A binder at this site on the Pseudoalteromonas ribosomal subunit interface protein had to solve two chemical problems at once. The target's strands and loops presented aromatic rings, which favor nonpolar cover, interspersed with acidic and basic side chains, which are costly to bury without a polar partner.

Target sequence: MWVDVFSSHSDTTEAEDNHVDAQIRLMLGRYAGQIDKVEVYLLTDEDMVQASPQYHCTIRVGLKGFQAIEVKEVAGKASDAINACAHRAKRYVKRALRFTG

Starting nanobody (VHH): QVQLVESGGGLVQAGGSLRLSCAASGSISSVDIYGWYRQAPGKQRELVAAIKRNGDTYYADSVKGRFTISRGNAKNTVYLQMNSLSVEDTAVYYCAARLRGGFYGVDDELGYNYWGQGTQVTVSS

Co-folded model of the target and the binder:
């Protein structure tokens, strides 16, 4: 199962990539046979002046033979946004695959 | 600081098979993704297949079930096994490497830092 991570930081760390990958595998790994690609967007509104950043996580799941599923979450910490978004993605994928039978 | 050399291209009849190889050298420990691209005459270069350090693979829809990307045991060689070839597969095939990081999807060629010289694949009917 392929996972792409897009971050507003120019230097995505190996640790950050591994965390995203682990969460996606935890939530979606059982559906890997039905998934072409997962895209994870992690964007933030950082500015040099002041920062109380909000993290916007979007997860797009490409299902074999069907339209992509897209879910979004916002949180004050990147890990919270990622974790909540992965849980939502699992629910939507499970529902979509139930209806495709 | 990464050099990529493709081999294994040639002429093959439709329905045939071919195996491309890409030998990587230099600072290859920093490579996260190897990809195979192809460029047919008059067309834009397109991603065919990609493989991550962790073994995950990605394929373009046009080659799914026919092509297989893999890595050699030494981790410095990447292969593209091409089966059930058709005339539409005629192209120059390029090996490409992406370092970790960046804001690019697997199929965005701007995300690939290093490129080989290409090897010609010609499929005759």
């Amino acid at each position: 199962m392929w996972v792409d991570v897009f971050s507003s930081h120019s230097d995505t760390t190996e640790a950050e990539d591994n965390h995203v990958d682990a969460q996606i595998r935890l939530m979606l790994g059982r559906y890997a046979g039905q998934i072409d690609k997962v895209e994870v967007y992690l964007l933030t509104d950082e500015d040099m002046v002041q920062a109380s950043p909000q993290y916007h996580c979007t997860i797009r799941v490409g299902l074999k033979g069907f339209q992509a599923i897209e879910v979004k979450e916002v949180a004050g910490k990147a890990s919270d946004a990622i974790n909540a978004c992965a849980h939502r993605a699992k629910r939507y994928v499970k529902r979509a695959l139930r209806f495709t039978g | 600081q990464v050099q990529l050399v493709e081999s294994g291209g040639g002429l093959v009849q439709a329905g045939g098979s071919l195996r491309l190889s890409c030998a990587a050298s230099g600072s290859i420990s920093s490579v996260d993704i190897y990809g195979w691209y192809r460029q047919a005459p008059g067309k834009q270069r397109e991603l065919v297949a990609a493989i991550k350090r962790n073994g995950d693979t990605y394929y373009a829809d046009s080659v799914k079930g026919r092509f297989t990307i893999s890595r050699g045991n030494a981790k410095n060689t990447v292969y593209l096994q091409m089966n059930s070839l058709s005339v539409e597969d005629t192209a120059v095939y390029y090996c490409a490497a992406r370092l970790r990081g960046g804001f690019y999807g697997v199929d965005d060629e701007l995300g690939y830092n290093y490129w080989g010289q290409g090897t010609q694949v010609t499929v005759s009917s």

All structures, and every verdict on whether a mutation helped, hurt or preserved binding, were computed rather than measured. Residues are numbered sequentially along each chain, not by an antibody scheme. Each mutant was built on the best binder so far, called the reference, and compared with it.

## Mutant 1: G105S

G105, in the binder's CDR3, only grazed target D4 and F6. With serine there, the design came out ahead in the prediction and became the reference.

S105 hydrogen-bonded to target E39, so the gain plausibly came from giving that carboxylate a small polar partner. Elsewhere, binder K52 gained a salt bridge to target D4, while binder V106 lost its backbone hydrogen bond to the same residue.

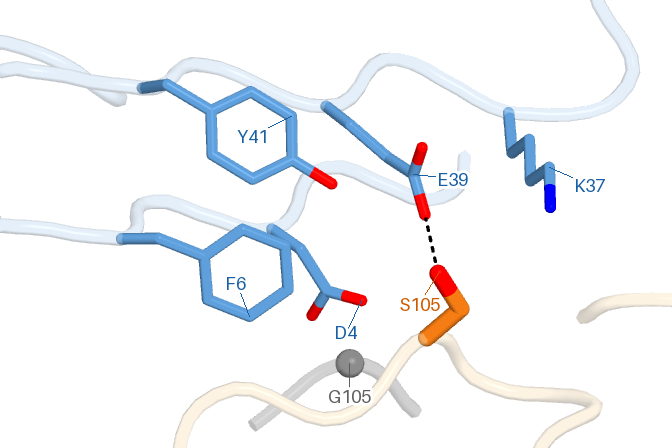
G105S beside target D4, F6, K37 and E39, with the old side chain gray, the new one orange and target residues blue. The close-ups each come from a single predicted structure, whose polar contacts are dashed; the description keeps to bonds found in a majority of the models.

## Mutant 2: D56S+Y58R

In CDR2, D56 lay against target M1 and W2 and formed a salt bridge with R25, while Y58 rested on target W2, D36 and K37. The prediction put this mutant ahead, and both mutations were carried forward.

S56 held target R25 through a hydrogen bond. R58 still covered target W2 and K37, despite the lysine's like charge, and engaged D36 through a salt bridge and a hydrogen bond to its backbone. Target D36 lost both its salt bridge with binder K64 and its unfavorable closeness to binder D61. Better pairing around D36 may have helped, although this mutant alone could not apportion the credit.

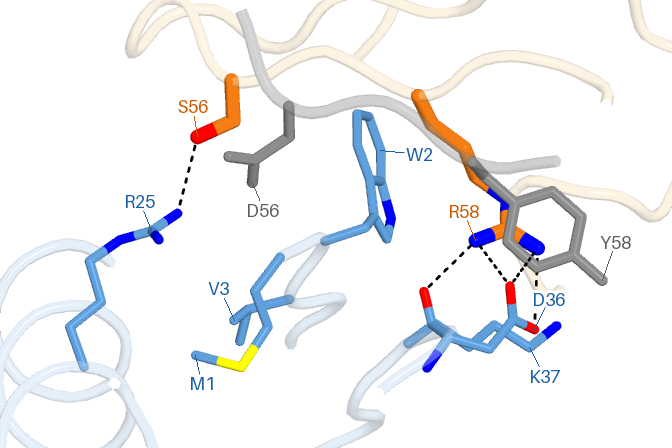
D56S and Y58R with target M1, W2, R25, D36 and K37.

## Mutant 3: K52S+F103P

K52 in CDR2 leaned on target W2 and hydrogen-bonded to the backbone of V3. F103 in CDR3 covered target F6, S7, S8, Y41 and L43. The pair came out behind in the prediction and was dropped.

S52 still touched W2 but missed the backbone bond, P103 merely brushed F6, and binder S105 lost its bond to target E39. Either mutation could have been responsible.

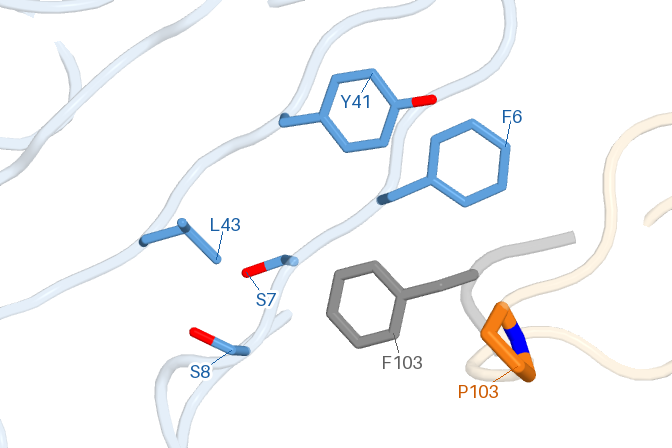
F103P with target F6, S7, S8, Y41 and L43.

## Mutant 4: T57W+V106Y

T57 in CDR2 hardly reached target W2, whereas V106 in CDR3 sat against it and, in this reference, made a backbone hydrogen bond to target D4. This mutant fell far behind in the prediction.

W57 gained no real contact. Y106 stayed on W2 without the backbone bond, and binder R58 came away from target K37. New polar contacts from binder K52 and N54 did not compensate. The added bulk may have shifted the fit around W2.

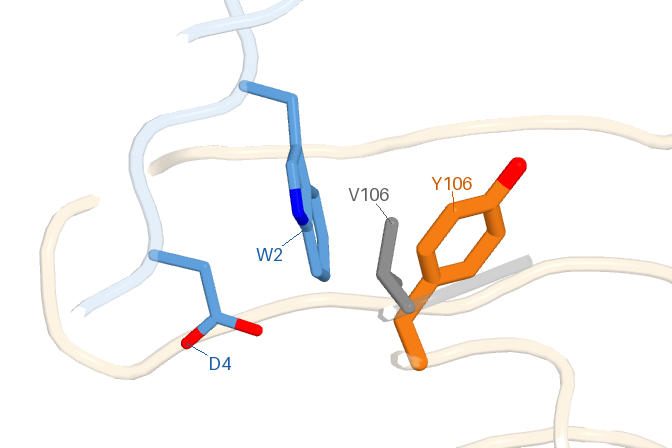
V106Y next to target W2 and D4.

## Mutant 5: K52N+Y104R

Binder K52 contacted target W2 and the V3 backbone, while Y104 in CDR3 skimmed target D4 and F6. The computed result was about level, so the reference stayed.

N52 preserved both of the lysine's contacts, and R104 remained peripheral. This suggested that a hydrogen bond to the target backbone mattered more at position 52 than a positive charge.

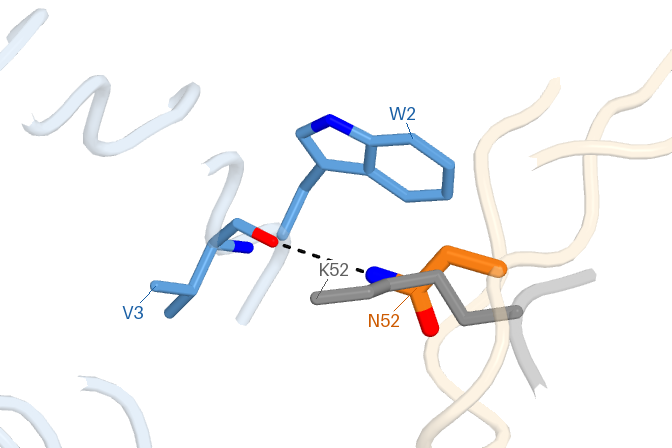
K52N alongside target W2 and V3.

## Mutant 6: R58Y

Binder R58 paired with target D36 and lay across W2 and K37. Restoring the starting tyrosine left the design far behind in the prediction.

No reliable bound arrangement emerged, so there were no new contacts to read. In this particular background arginine appeared important, and D56S alone seemed unlikely to explain the gain in mutant 2.

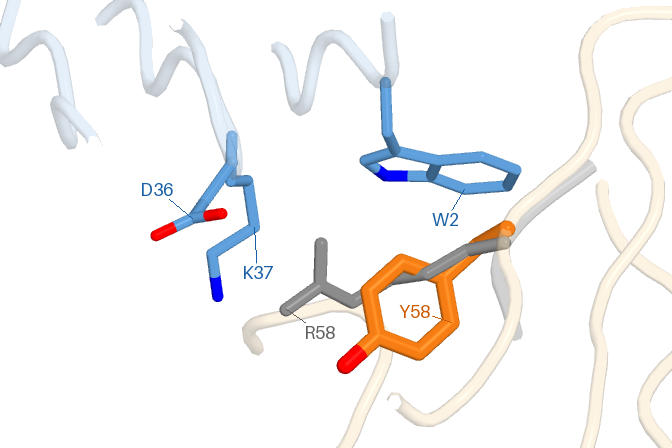
R58Y with target W2, D36 and K37.

## Mutant 7: S56N+R58Y

Here binder S56, hydrogen-bonded to target R25, was replaced together with R58, the partner of target D36. Again the prediction placed the mutant far behind.

The complex could not be modelled with confidence. Asparagine at 56 evidently failed to rescue the tyrosine, but its own effect could not be separated out.

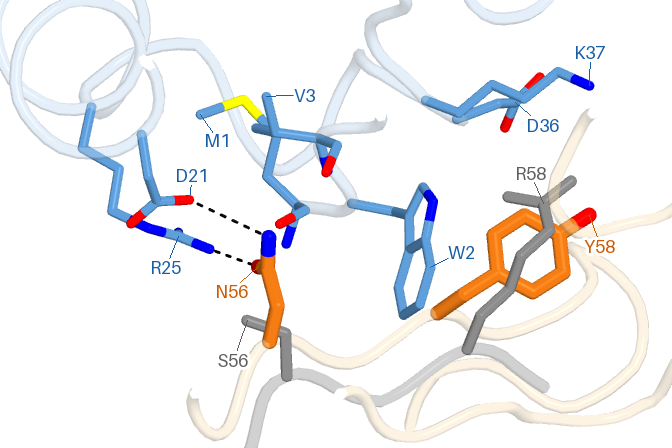
S56N and R58Y among target W2, D21, R25, D36 and K37.

## Mutant 8: R58S+S105H

Binder R58 contacted target W2, D36 and K37, and binder S105 hydrogen-bonded to target K37 and E39. Changing both put the design far behind in the prediction.

Its placement on the target was uncertain. Shortening one side chain and enlarging the other may have disrupted polar contacts along the same target strand, though neither could be blamed individually.

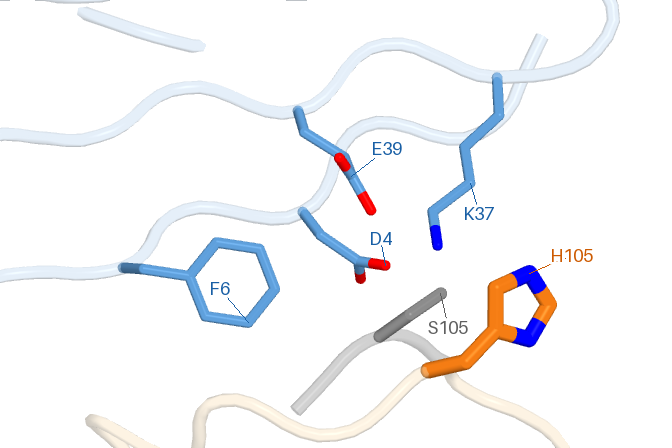
S105H near target D4, F6, K37 and E39.

## Mutant 9: I33V

I33 in CDR1 pressed against target W2. Valine, one carbon smaller, came out ahead in the prediction and was kept in the new reference.

V33 still touched W2, and binder K52 regained its salt bridge to target D4. Trimming the side chain perhaps let the neighboring residues settle better around the tryptophan while preserving nonpolar contact.

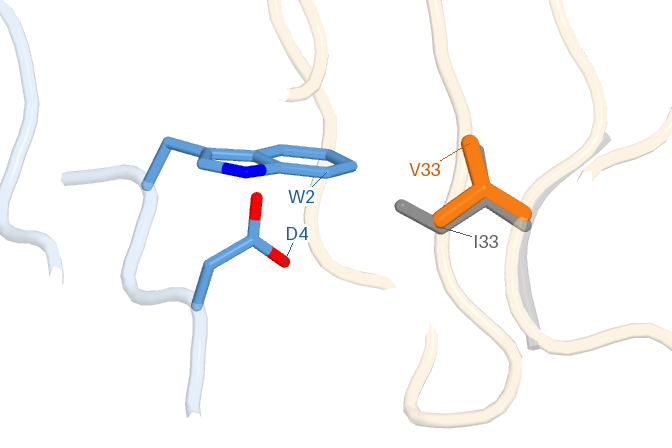
I33V beside target W2 and D4.

## Mutant 10: I51M

I51 in CDR2 made only glancing contact with target W2. Methionine finished roughly even in the prediction and was not adopted.

M51 was just as marginal, which fitted a position contributing little directly to the interface.

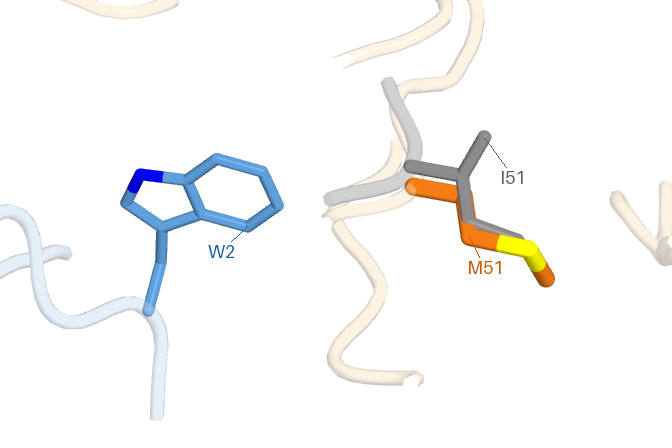
I51M and target W2.

## Mutant 11: V106F

Binder V106 rested on target W2. With phenylalanine as the only change, the mutant came out far behind in the prediction.

F106 still touched W2, but binder R58 lost contact with target K37, as in mutant 4. A ring at 106 was therefore enough to do harm, probably because it needed more room than the site offered.

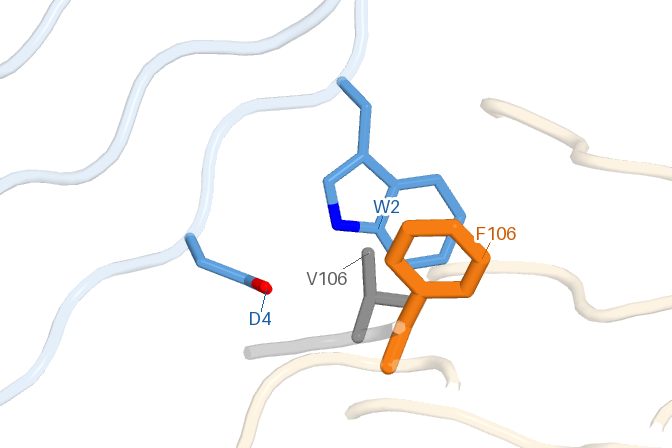
V106F with target W2 and D4.

## Mutant 12: R58Y

Binder R58, still engaging target W2, D36 and K37, was changed to tyrosine again, now with V33 present. This time the prediction was about level, and the reference kept its arginine.

Y58 touched only W2, binder S105 lost its bond to target K37, and binder D61 sat near the like-charged target D36. These contacts did not explain the tolerance. The contrast with mutant 6 suggested that the value of R58 depended on its background.

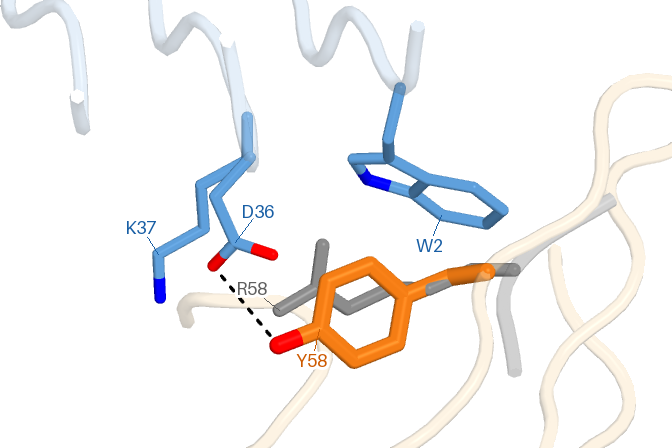
R58Y shown against target W2, D36 and K37.

## Mutant 13: K52L

Binder K52 now combined contact with target W2, a hydrogen bond to the V3 backbone and a salt bridge to D4. Leucine landed far behind in the prediction.

No dependable model of the complex resulted. Leucine offers nonpolar surface but, unlike lysine or asparagine, has no side-chain hydrogen-bond donor, a likely reason for the loss.

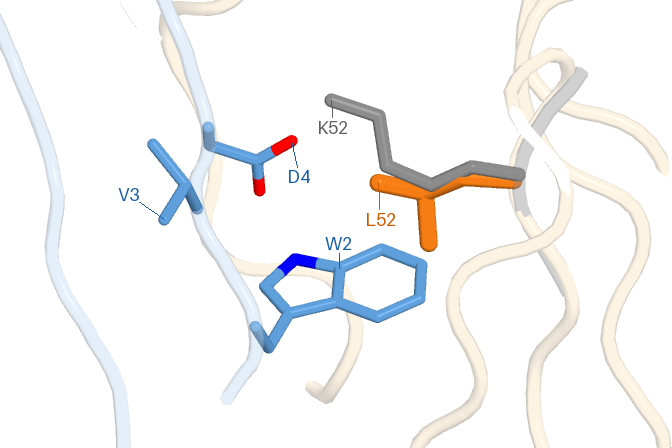
K52L with target W2, V3 and D4.

## Mutant 14: R100Y+F103Q

In CDR3, R100 formed a salt bridge with target D17, and F103 covered the target patch around F6, Y41 and L43. The mutant came out neither ahead nor behind in the prediction and was set aside.

Y100 lay against target T13, E14 and D17, while Q103 scarcely reached F6 and S7. Binder K52 switched its salt bridge from target D4 to D17. The tyrosine's packing may have offset the lost phenylalanine contacts, or neither change mattered much.

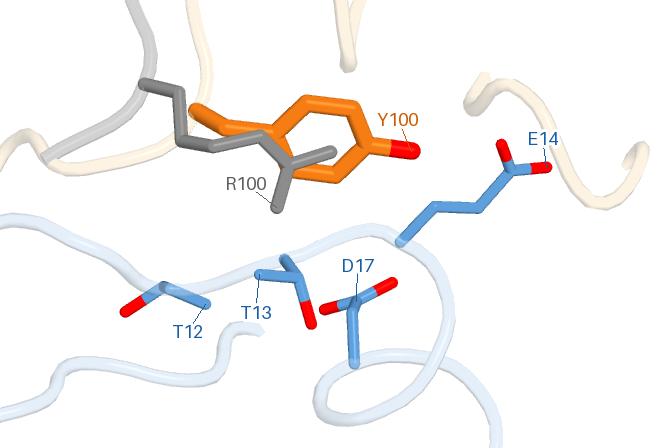
R100Y near target T12, T13, E14 and D17.

## Mutant 15: V106H

Binder V106, the small branched neighbor of target W2, was replaced with histidine. The design trailed far behind in the prediction.

It had no trustworthy bound position. Histidine was the third ring to fare badly here, consistent with limited space, and its polarity may have added to the cost.

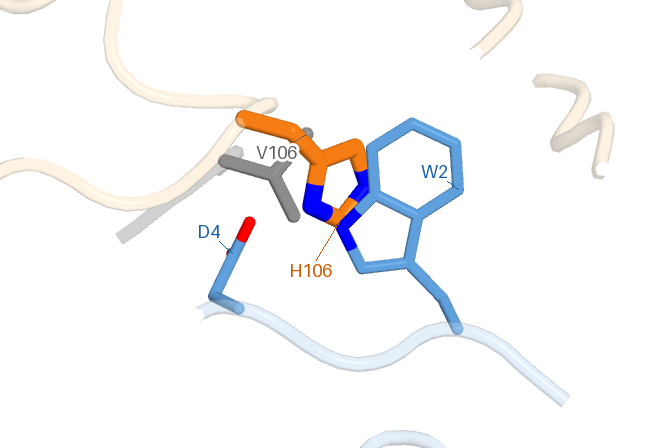
V106H beside target W2 and D4.

## Mutant 16: S56N

Binder S56 hydrogen-bonded to target R25. Asparagine on its own essentially tied with the reference in the prediction, and serine stayed.

N56 touched target W2 and hydrogen-bonded to both D21 and R25. The extra contacts brought no predicted benefit, possibly because they only replaced bonds to water.

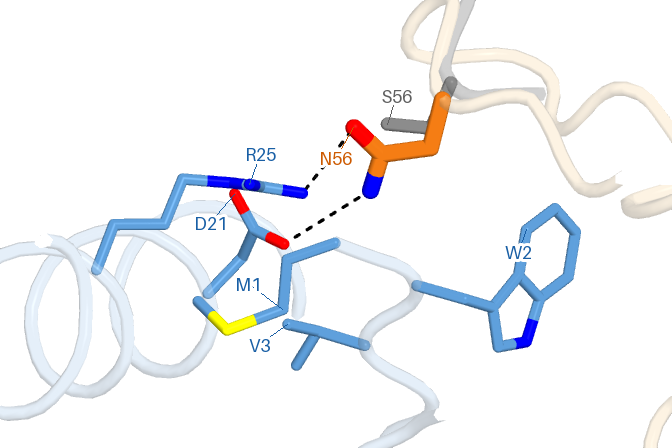
S56N with target W2, D21 and R25.

## Mutant 17: S56I

The same binder serine, partner of target R25, was exchanged for a nonpolar isoleucine. The prediction showed little difference, leaving the reference unchanged.

I56 lay against target W2 and R25 without the hydrogen bond, and binder K52 lost its salt bridge to target D4. Position 56 seemed able to trade polar contact for packing.

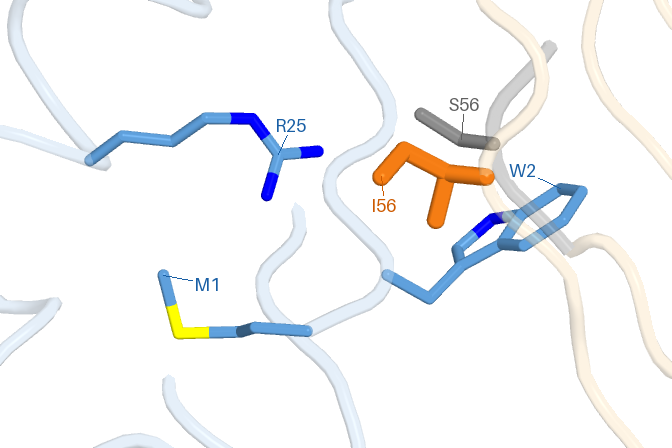
S56I next to target M1, W2 and R25.

## The overall best design

Mutant 9, carrying I33V+D56S+Y58R+G105S, was the best of the series. It came out far ahead of the start in the prediction, with a confidently modelled interface.

Final sequence: QVQLVESGGGLVQAGGSLRLSCAASGSISSVDVYGWYRQAPGKQRELVAAIKRNGSTRYADSVKGRFTISRGNAKNTVYLQMNSLSVEDTAVYYCAARLRGGFYSVDDELGYNYWGQGTQVTVSS

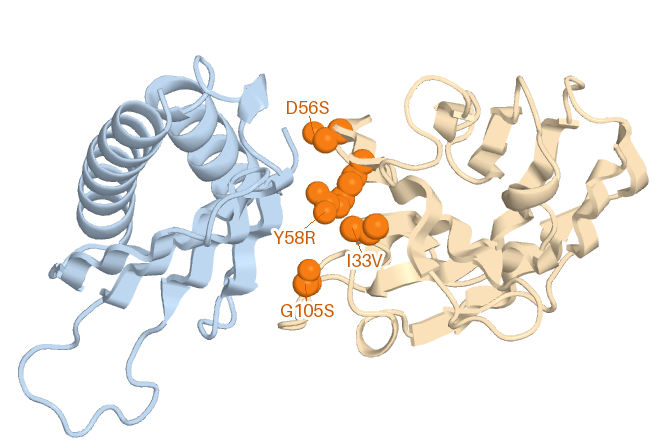
The whole final complex, with the target pale blue, the binder pale orange and the side chains that differ from the start as orange spheres.

The predictions favored a binder that enclosed target W2 without crowding it. Binder V33, A50 and V106 supplied compact nonpolar side chains, with K52 and R58 also lying against the tryptophan. Position 52 did best with a donor able to reach the target V3 backbone, either lysine or, in a double mutant, asparagine.

Around that core, the models favored polar partners for the target's charges: serine at binder 105 for target K37 and E39, and arginine at binder 58 for target D36, although tyrosine was about as good once V33 was present. Binder R98, R100 and D107 added salt bridges to target D4, D17 and K37, respectively. Binder F103 covered the target F6 patch but was never tested alone, and binder positions 51 and 56 tolerated the single mutations tried. The clearest things to avoid, by these predictions, were a bulky ring at binder 106 and a purely nonpolar side chain such as leucine at binder 52.